# Mutations in an antibody Fv modelled against YybR

A proline set within a helix was the most distinctive residue of the site on YybR, a putative bacterial HTH-type transcriptional regulator. It lay in a partly hydrophobic stretch, next to a loop bearing both acidic and basic side chains.

Target sequence: MKIERVLEENICECPAGLECSIEKTLEVLDGKWMFLIIRDLFDGVKRFGELKKSLEGISPKTLSVRLKELEAKGVVLRTAYPTVPPTVEYTLTEKGNSLKPIIIAMKLWGAKWG

Starting antibody Fv: VH: QVQLQHSGGGLEQPGGSLRISCAASGFTFSSYGMSWVRQAPGKGLQWVSTITSTGGYAHYADSVRGRFTVSRDTSKNMVYLQMNSLRVEDTALYYCVKNGLLDHFWGQGTLVTVSS VL: DIQMTQSPATLSVSPGETVTLSCRASQSLYMVVAWYRHKAGQAPMILVSGASYRHSGAPARFSGSGYGTEFTLTITSLQSEDFAVYYCLQDYNQPWTFGQGTKVEVK

Predicted structure:
Amino acid sequence: MKIERVLEENICECPAGLECSIEKTLEVLDGKWMFLIIRDLFDGVKRFGELKKSLEGISPKTLSVRLKELEAKGVVLRTAYPTVPPTVEYTLTEKGNSLKPIIIAMKLWGAKWG
Amino acid sequence: QVQLQHSGGGLEQPGGSLRISCAASGFTFSSYGMSWVRQAPGKGLQWVSTITSTGGYAHYADSVRGRFTVSRDTSKNMVYLQMNSLRVEDTALYYCVKNGLLDHFWGQGTLVTVSS
Amino acid sequence: DIQMTQSPATLSVSPGETVTLSCRASQSLYMVVAWYRHKAGQAPMILVSGASYRHSGAPARFSGSGYGTEFTLTITSLQSEDFAVYYCLQDYNQPWTFGQGTKVEVK
Repeated sequence: MKIERVLEENICECPAGLECSIEKTLEVLDGKWMFLIIRDLFDGVKRFGELKKSLEGISPKTLSVRLKELEAKGVVLRTAYPTVPPTVEYTLTEKGNSLKPIIIAMKLWGAKWG
Repeated sequence: QVQLQHSGGGLEQPGGSLRISCAASGFTFSSYGMSWVRQAPGKGLQWVSTITSTGGYAHYADSVRGRFTVSRDTSKNMVYLQMNSLRVEDTALYYCVKNGLLDHFWGQGTLVTVSS
Repeated sequence: DIQMTQSPATLSVSPGETVTLSCRASQSLYMVVAWYRHKAGQAPMILVSGASYRHSGAPARFSGSGYGTEFTLTITSLQSEDFAVYYCLQDYNQPWTFGQGTKVEVK
């Protein structure tokens, strides 16, 4: 039961196409901070400290973890420059920017029904 | 209510410099990116520059890159556009714009005229 | 850069008529398009954003539609203040780009 049942219970077998497509989107937008980081990057490149300032109440640890998650999902691009101290910049990838219409649709729904 | 009040426009000679300003009120200034958009006489609207909400990064149209510098002062709720090496084609009405996802808010504009 | 092509360049129409303005994008914008009315000497006035969301300050005679690369603005029962220039804007991607404008003029 342990290996076979755990794998059966923990594995979402998502064939190509639309199955689980909402879940894939939610993996990117899951939680307050993932959404807010993406939204905050729509106006351009930001450094870690700038994101921390604009995302009031986020801890540096939480911000670091969320940025690593977004980078791993191909939503955020991290660029390090060889300055002293090193300069690290964050921007949205093309994949990340393509979330803008989805976030706008959510805002429109909220304005109408909320 | 959102207000964007312009100042600093005027007449300048080609090769000269001018700074135009935009005073913001009625919203949390530090939460929004700001843009400059211009309209030359008889022409359409053209984006000039955007500065991020924190002021850490700026973007420029190719036609002004290297000559114009956008900046902001969060303590004074001000956005500035420093225009150097002015050209006759920079003559335009310059609008300050509060960026939004669905609703950009536009100031009334200030006229910049570049002529001999 | 994303190109925005407006048509027609000019419309000559009478008050009370209904007109449709078009805007075509060089790539899909989904619905991330706004429409502005611009009268000389005034700031551009937002009418529609998100392709079809009419702003509260915009009169009910304005409506927008479109998705992908093709977008329209319809003005029913034109009023005197509607004789102006209309611009579509994409702010899906930087840099922002505007259409060339459609001038709606009396006659």

All structures and outcomes described here were computed, and none was tested by experiment. Binder residues are marked HC (heavy chain) or LC (light chain) and numbered sequentially along each chain, not by an antibody scheme. Unmarked residues belong to the target. Each trial was built on and compared with the parent sequence, meaning the best design up to that point.

## Trial 1: LC Tyr30→Phe

LC Tyr30, in CDR-L1, rested against the helical proline, Pro101. Predicted binding improved with phenylalanine in its place, and the variant became the parent sequence. The ring still met Pro101, while HC Ser53 lost a hydrogen bond to Lys46. These contacts did not explain the gain, although a nonpolar proline ring may suit a partner with no hydroxyl to desolvate.

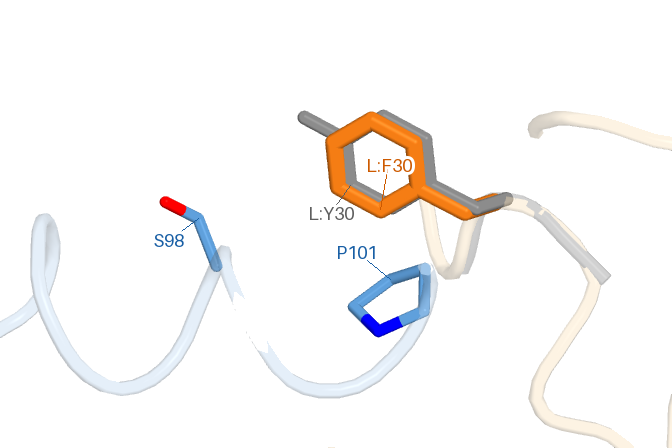
LC Tyr30→Phe near target Ser98 and Pro101, with the old side chain in gray, the new one in orange and target residues in blue. The close-ups each come from a single predicted structure, whose polar contacts are dashed; a bond that most other predictions lack is treated as absent in the text.

## Trial 2: HC His59→Tyr/LC Gln94→Arg

HC His59, in CDR-H2, had no stable contact, and LC Gln94, in CDR-L3, only grazed Phe42, Asp43 and Gly44. The pair reinforced the modelled interaction, and both mutations were carried forward. HC Tyr59 lay against Gly44 and hydrogen-bonded to the Val45 backbone, whereas LC Arg94 remained peripheral. HC Gly56 lost its backbone bond to Glu50. The longer reach of tyrosine or a positive charge near Asp43 may have helped, but their effects were not separated.

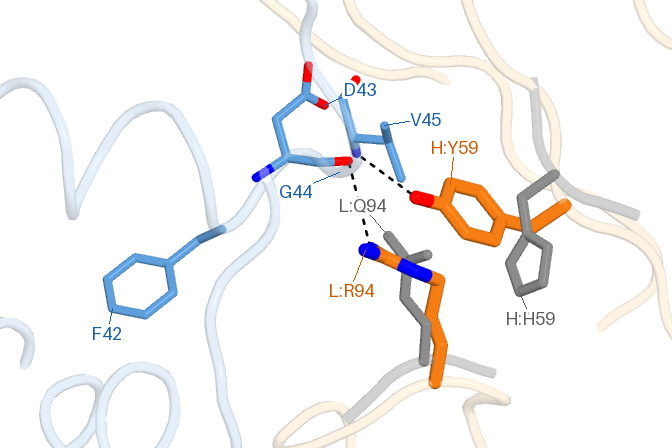
HC His59→Tyr and LC Gln94→Arg beside target Phe42, Asp43, Gly44 and Val45.

## Trial 3: LC Ser49→Val

LC Ser49 was a framework residue with no lasting hold on the target. The valine form was predicted to perform on a par with the parent sequence and was not retained. Valine made no stable contact either, which probably accounted for the indifference.

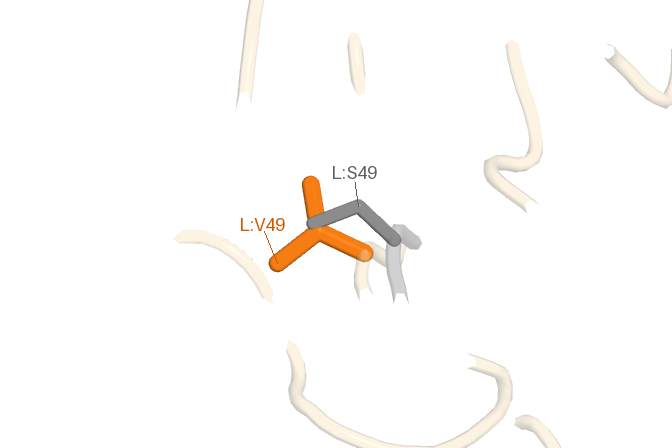
LC Ser49→Val, with no target residue close enough to be drawn.

## Trial 4: HC Ser53→Gly/LC Val32→Ala

HC Ser53, in CDR-H2, hydrogen-bonded to Asp43 through both backbone and side chain, and LC Val32, in CDR-L1, covered Pro101 and Ile104. With the smaller residues swapped in, the Fv was a weaker binder in the model. HC Gly53 left the target, LC Ala32 reached only Pro101, and HC Leu102 lost Lys107 and Leu108. New polar contacts from other HC residues to Asp43 and Lys107 apparently did not compensate.

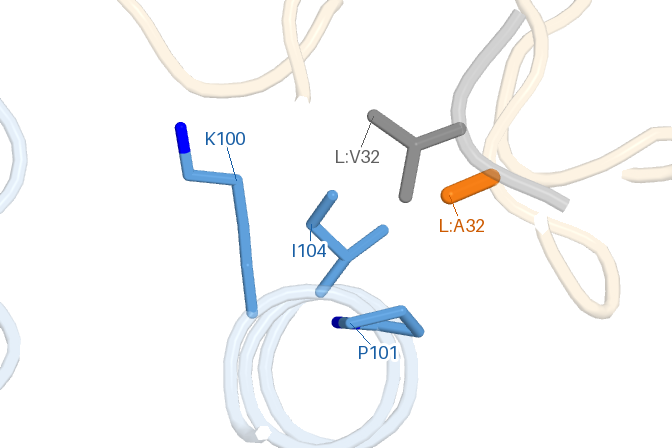
LC Val32→Ala near target Lys100, Pro101 and Ile104.

## Trial 5: LC Met31→Asn/LC His55→Leu/LC Arg94→Lys

LC Met31, in CDR-L1, spanned Pro101, Ile104 and Ala105. LC His55, in CDR-L2, made no regular contact, and LC Arg94 skirted the region of Asp43. After these mutations the complex was expected to form about as readily, so the parent sequence stood. LC Asn31 kept only Pro101, and LC Leu55 stayed clear of the target. LC Lys94 bonded to the Asp43 backbone, HC Ser53 to Lys46 and LC Tyr92 to Glu94, polar gains that may have balanced the lost hydrophobic cover.

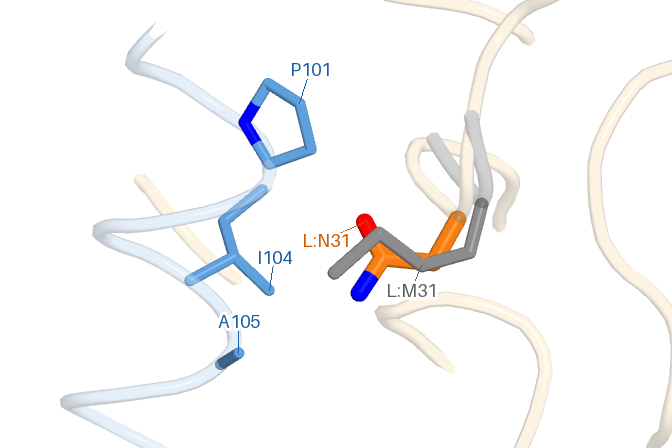
LC Met31→Asn beside target Pro101, Ile104 and Ala105.

## Trial 6: HC Leu102→Asn/LC Met31→Phe/LC Ser49→Val

HC Leu102, in CDR-H3, lay across Ile104, Lys107 and Leu108. LC Met31 covered Pro101, Ile104 and Ala105, and LC Ser49 was out of contact. The computed verdict was improved binding, and all three mutations entered the parent sequence.

HC Asn102 only brushed Ile104, but LC Val49 now reached Leu108 and LC Phe31 sat on Pro101 and Ile104. HC Leu101 gained contact with Phe42, and HC Asp103 formed a salt bridge with Lys107. Since the valine had been neutral alone, the gain plausibly came from its new companions or from a joint repacking, in which light-chain residues covered the nonpolar surface and Lys107 found a countercharge.

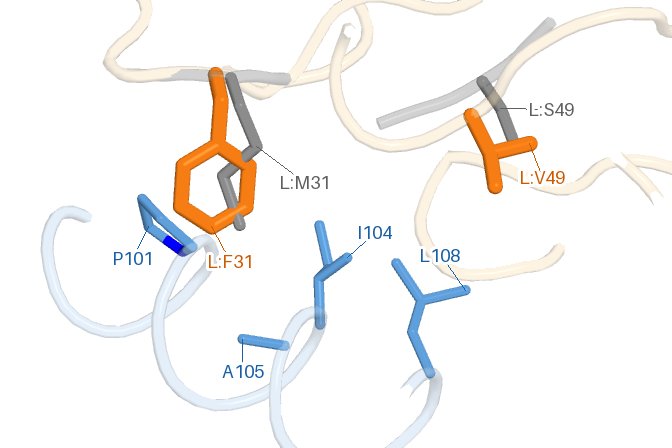
LC Met31→Phe and LC Ser49→Val with target Pro101, Ile104, Ala105 and Leu108.

## Trial 7: HC Ser53→Gly/HC Gly56→Met/LC Tyr92→Trp

HC Ser53 held Asp43, and HC Gly56, also in CDR-H2, was at the fringe of Glu50. LC Tyr92, in CDR-L3, made backbone hydrogen bonds to Asn97 and Lys100 and leaned on Ser98 and Pro101. Together the mutations severely undermined the predicted interaction. LC Trp92 preserved the tyrosine's contacts and HC Met56 added Arg47 and Glu50, but HC Gly53 and its neighbour HC Thr52 both lost Asp43. That release was a plausible cause, although the added bulk could also have contributed.

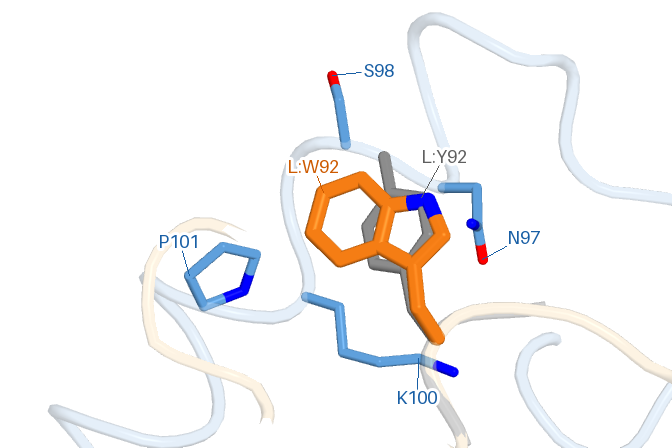
LC Tyr92→Trp beside target Asn97, Ser98, Lys100 and Pro101.

## Trial 8: HC Thr52→Ser/LC Phe30→Tyr/LC Arg94→Pro

HC Thr52 nestled against Asp43 and Gly44, LC Phe30 touched Ser98 and Pro101, and LC Arg94 bordered Phe42 to Gly44. In the model this form performed far worse than the parent sequence. HC Ser52 and LC Pro94 made no stable contact, and LC Tyr30 kept only Pro101. HC Ser53 also lost Asp43, and HC Tyr59 lost Gly44. The threonine methyl may have helped seat CDR-H2, but the proline and the restored tyrosine were also possible causes.

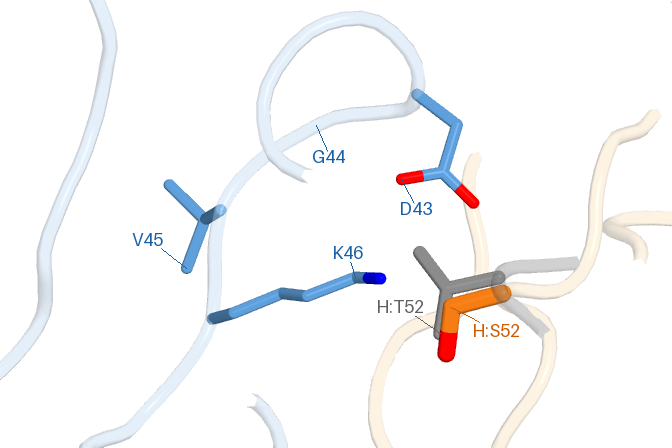
HC Thr52→Ser near target Asp43, Gly44, Val45 and Lys46.

## Trial 9: LC Tyr53→Phe/LC Arg94→Lys

LC Tyr53, in CDR-L2, rested on Leu108, while LC Arg94 had only glancing contacts around Asp43. Swapping in both residues left predicted binding much like that of the parent sequence, which was kept. LC Phe53 still met Leu108, suggesting that the ring sufficed there. LC Lys94 bonded to the backbone of Phe42 and Asp43, while LC Tyr92 slipped off Pro101.

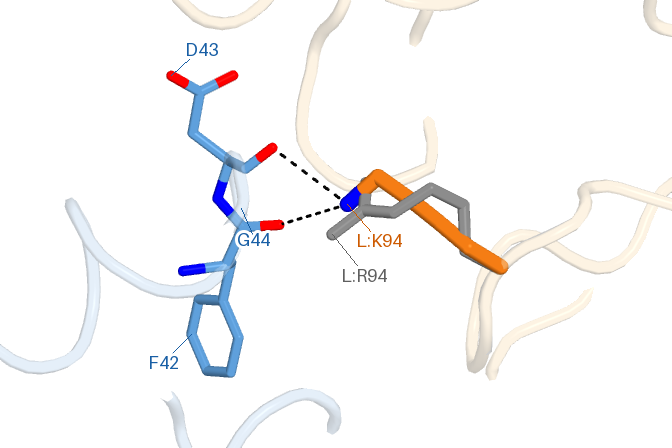
LC Arg94→Lys beside target Phe42, Asp43 and Gly44.

## Trial 10: HC Tyr57→Ala/LC Asp91→Gln

HC Tyr57, in CDR-H2, lay against Val45, Arg47 and the strand residue Glu89, to which it also hydrogen-bonded. LC Asp91, in CDR-L3, bound Lys100 through its backbone. With these mutations the modelled complex formed far less readily. LC Gln91 kept the backbone bond, whereas HC Ala57 scarcely reached Val45. Removal of the broad aromatic contact was the likelier cause, though the loss of a negative charge near Lys100 could not be excluded.

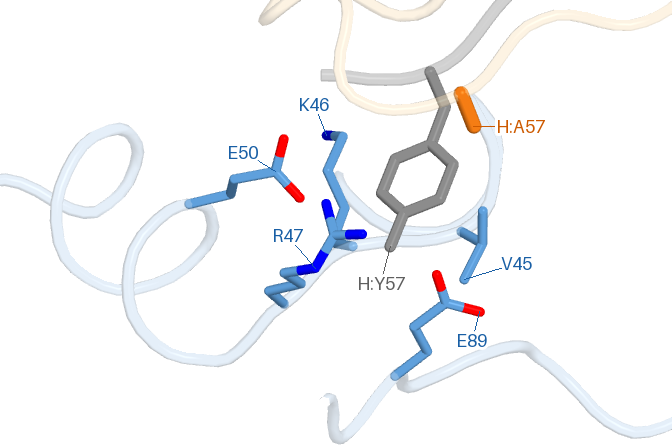
HC Tyr57→Ala with target Val45, Lys46, Arg47, Glu50 and Glu89.

## Trial 11: HC Ser53→Tyr

HC Ser53 engaged Asp43 with its backbone and its hydroxyl. The computed verdict on tyrosine was worsened binding. The new residue hydrogen-bonded to Asp40 and Ser54, pressed against them and against Asp43 and Lys46, and kept the backbone bond to Asp43. It lacked the side-chain bond to that aspartate, however, as glycine had. A short hydroxyl therefore seemed to suit this polar spot better than a large ring with a wider footprint.

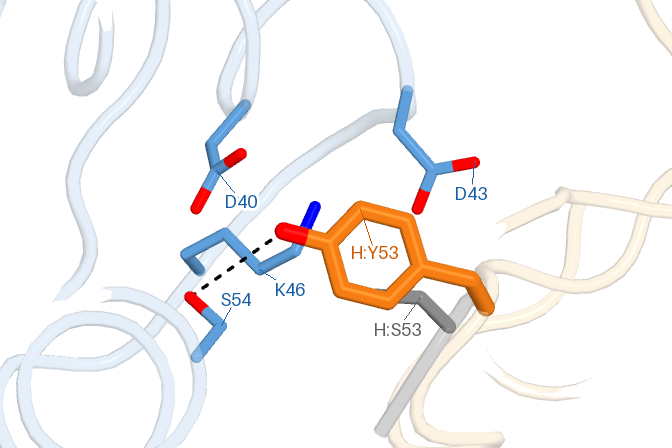
HC Ser53→Tyr among target Asp40, Asp43, Lys46 and Ser54.

## Trial 12: HC Gly56→Asn/LC Asp91→Ser/LC Tyr92→Thr

HC Gly56 lay just within reach of Glu50, LC Asp91 bonded to Lys100, and LC Tyr92 engaged Asn97, Ser98, Lys100 and Pro101. The combination greatly weakened the predicted interaction. HC Asn56 gained a hydrogen bond to Glu50 and LC Ser91 kept the backbone bond, but LC Thr92 touched only Lys100. HC Leu101 picked up Lys100, and the salt bridge from HC Asp103 to Lys107 disappeared. A looser grip along the helix probably outweighed the gains.

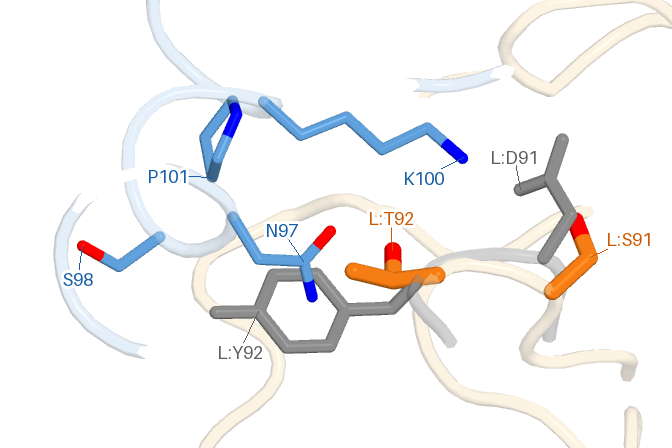
LC Asp91→Ser and LC Tyr92→Thr beside target Asn97, Ser98, Lys100 and Pro101.

## Trial 13: HC Tyr59→Gln

HC Tyr59 covered Gly44 and bonded to the Val45 backbone. The glutamine form was computed to perform about as well as the parent sequence and did not replace it. HC Gln59 made no stable contact and HC Tyr57 lost Glu89, while HC Thr52 gained Lys46. Both the tyrosine at HC 59 and the bond to Glu89 thus appeared dispensable in this background, which cautioned against crediting that tyrosine for the gain in trial 2.

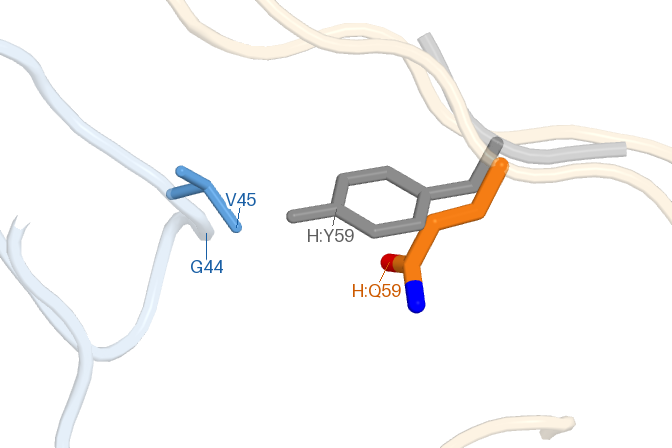
HC Tyr59→Gln near target Gly44 and Val45.

## Trial 14: HC Leu101→Gly/LC Val32→Ala

HC Leu101, in CDR-H3, bridged Phe42 and Ile104, and LC Val32 covered Pro101 and Ile104. With both shortened, the Fv became a far weaker predicted binder. No reliable binding geometry emerged, so new contacts could not be assigned. Stripping nonpolar side chains from around Ile104 presumably hollowed out the centre of the interface, though the share of each mutation was unknown.

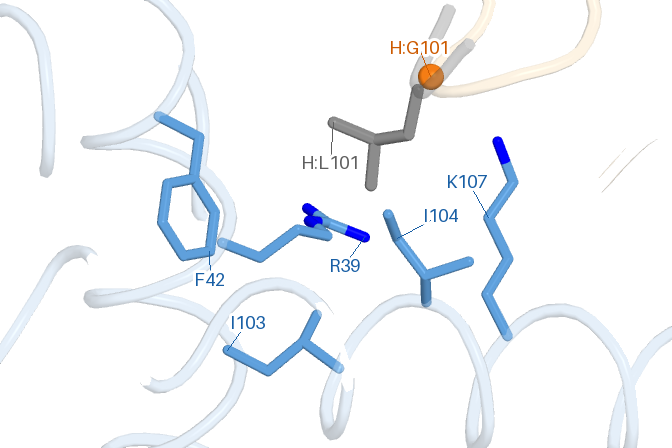
HC Leu101→Gly with target Arg39, Phe42, Ile103, Ile104 and Lys107.

## Trial 15: LC Tyr92→Arg

LC Tyr92 bonded to Asn97 and Lys100 through its backbone and lay over Ser98 and Pro101. Upon mutation to arginine, the complex was predicted to form less readily. LC Arg92 made a salt bridge with Glu94 but gave up all of the tyrosine's contacts. LC Asn93 lost its bond to Asn97, and LC Phe31 shifted from Ile104 to Ala105. An aromatic ring probably helped hold this backbone against the helix, since tryptophan had kept those bonds and threonine had not.

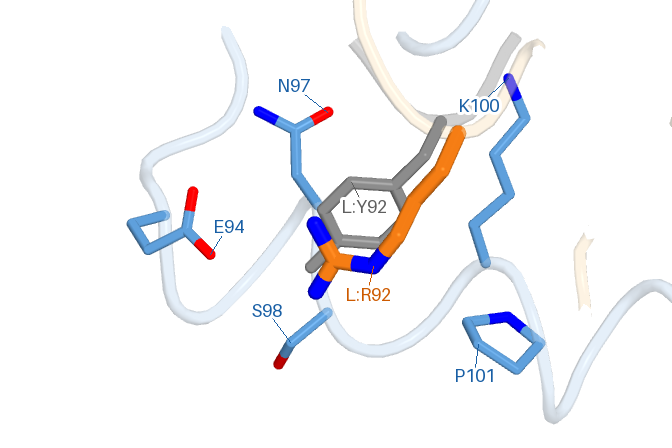
LC Tyr92→Arg beside target Glu94, Asn97, Ser98, Lys100 and Pro101.

## Trial 16: HC Thr54→Gly/LC Phe30→Tyr/LC Arg94→Gly

HC Thr54, in CDR-H2, touched and hydrogen-bonded to Glu50. LC Phe30 met Ser98 and Pro101, and LC Arg94 lay at the margin of Asp43. Modelled binding worsened with the three mutations. HC Gly54 only skimmed Glu50 and Lys53, LC Tyr30 lost Ser98, and LC Gly94 was out of contact. HC Ser53 traded its side-chain bond from Asp43 to Lys46, and LC Asn93 released Asn97. Several modest losses may have added up.

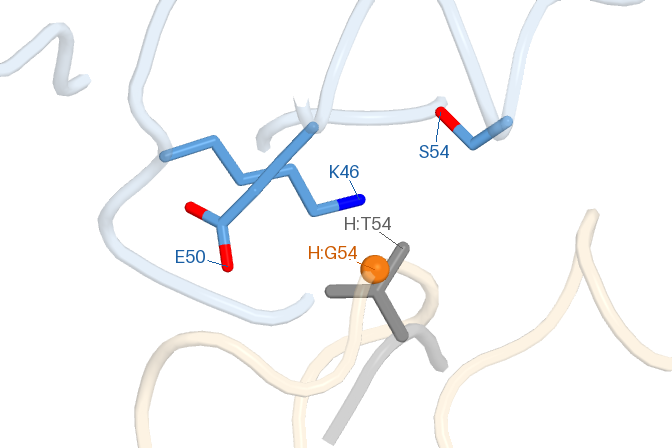
HC Thr54→Gly near target Lys46, Glu50 and Ser54.

## Trial 17: HC Asp103→Pro/LC Phe30→Tyr/LC Arg94→Gln

HC Asp103, in CDR-H3, paired with Lys107, LC Phe30 touched Ser98 and Pro101, and LC Arg94 hovered near Asp43. These mutations sharply undermined the computed interaction. HC Pro103 could not form the salt bridge, although the HC Leu101 backbone now bonded to Lys107. LC Tyr30 kept only Pro101, LC Gln94 stayed peripheral, and HC Ser53 again turned its hydroxyl from Asp43 to Lys46. Lost charge pairing and a constrained CDR-H3 were plausible causes, confounded by the two light-chain reversions.

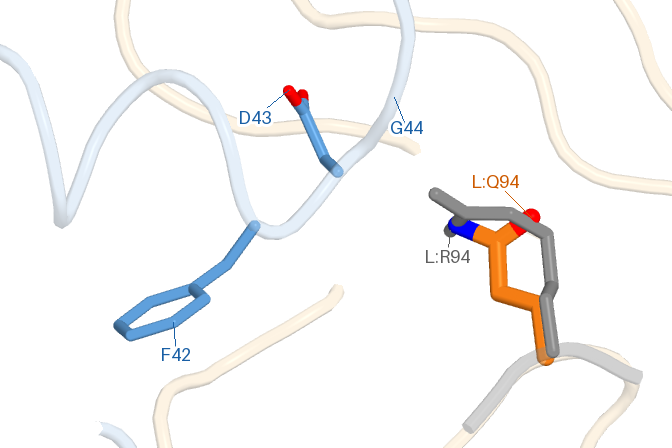
LC Arg94→Gln beside target Phe42, Asp43 and Gly44.

## The final design

The best design overall was that of trial 6, carrying HC His59→Tyr/HC Leu102→Asn/LC Tyr30→Phe/LC Met31→Phe/LC Ser49→Val/LC Gln94→Arg. It was predicted to bind far better than the starting Fv, with moderate confidence in the modelled interface.

Final sequence: VH: QVQLQHSGGGLEQPGGSLRISCAASGFTFSSYGMSWVRQAPGKGLQWVSTITSTGGYAYYADSVRGRFTVSRDTSKNMVYLQMNSLRVEDTALYYCVKNGLNDHFWGQGTLVTVSS VL: DIQMTQSPATLSVSPGETVTLSCRASQSLFFVVAWYRHKAGQAPMILVVGASYRHSGAPARFSGSGYGTEFTLTITSLQSEDFAVYYCLQDYNRPWTFGQGTKVEVK

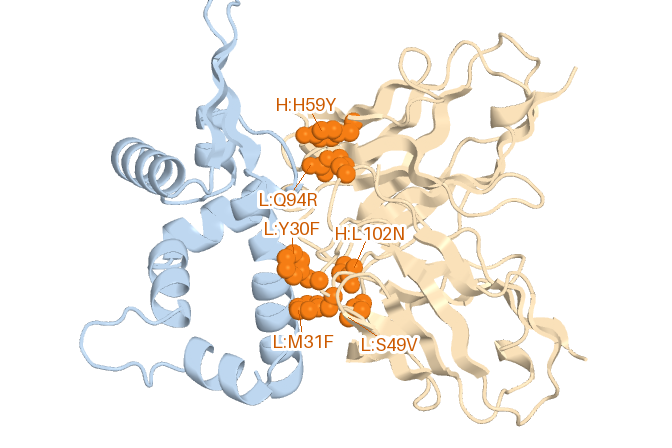
The whole final complex, with the target in pale blue, the binder in pale orange and the side chains that differ from the start as orange spheres.

## What the predictions favored against YybR

The predictions favored nonpolar cover over Phe42, Pro101, Ile104 and Leu108. This came from leucine at HC 101, phenylalanine at LC 30 and 31, valine at LC 32 and 49, and either tyrosine or phenylalanine at LC 53. Along the same helix, they favored tyrosine at LC 92, with its backbone bonded to Asn97 and Lys100, and aspartate at HC 103 opposite Lys107.

On the polar side, the preferred CDR-H2 placed threonine at HC 52 against Asp43 and Gly44, serine at HC 53 on Asp43, threonine at HC 54 on Glu50, and tyrosine at HC 57 over Val45 and Arg47. HC 59 tolerated glutamine, and LC 94 accepted lysine as well as arginine. Only the preferences at LC 30, HC 53 and LC 92 were supported by single mutations; the others were inferred from contacts and combined changes.

The models argued against shrinking the side chains around Ile104, loosening the hold on Asp43, or giving up the ring at LC 92 for a salt bridge. Added contacts did not reliably improve predicted binding when they came at the expense of these.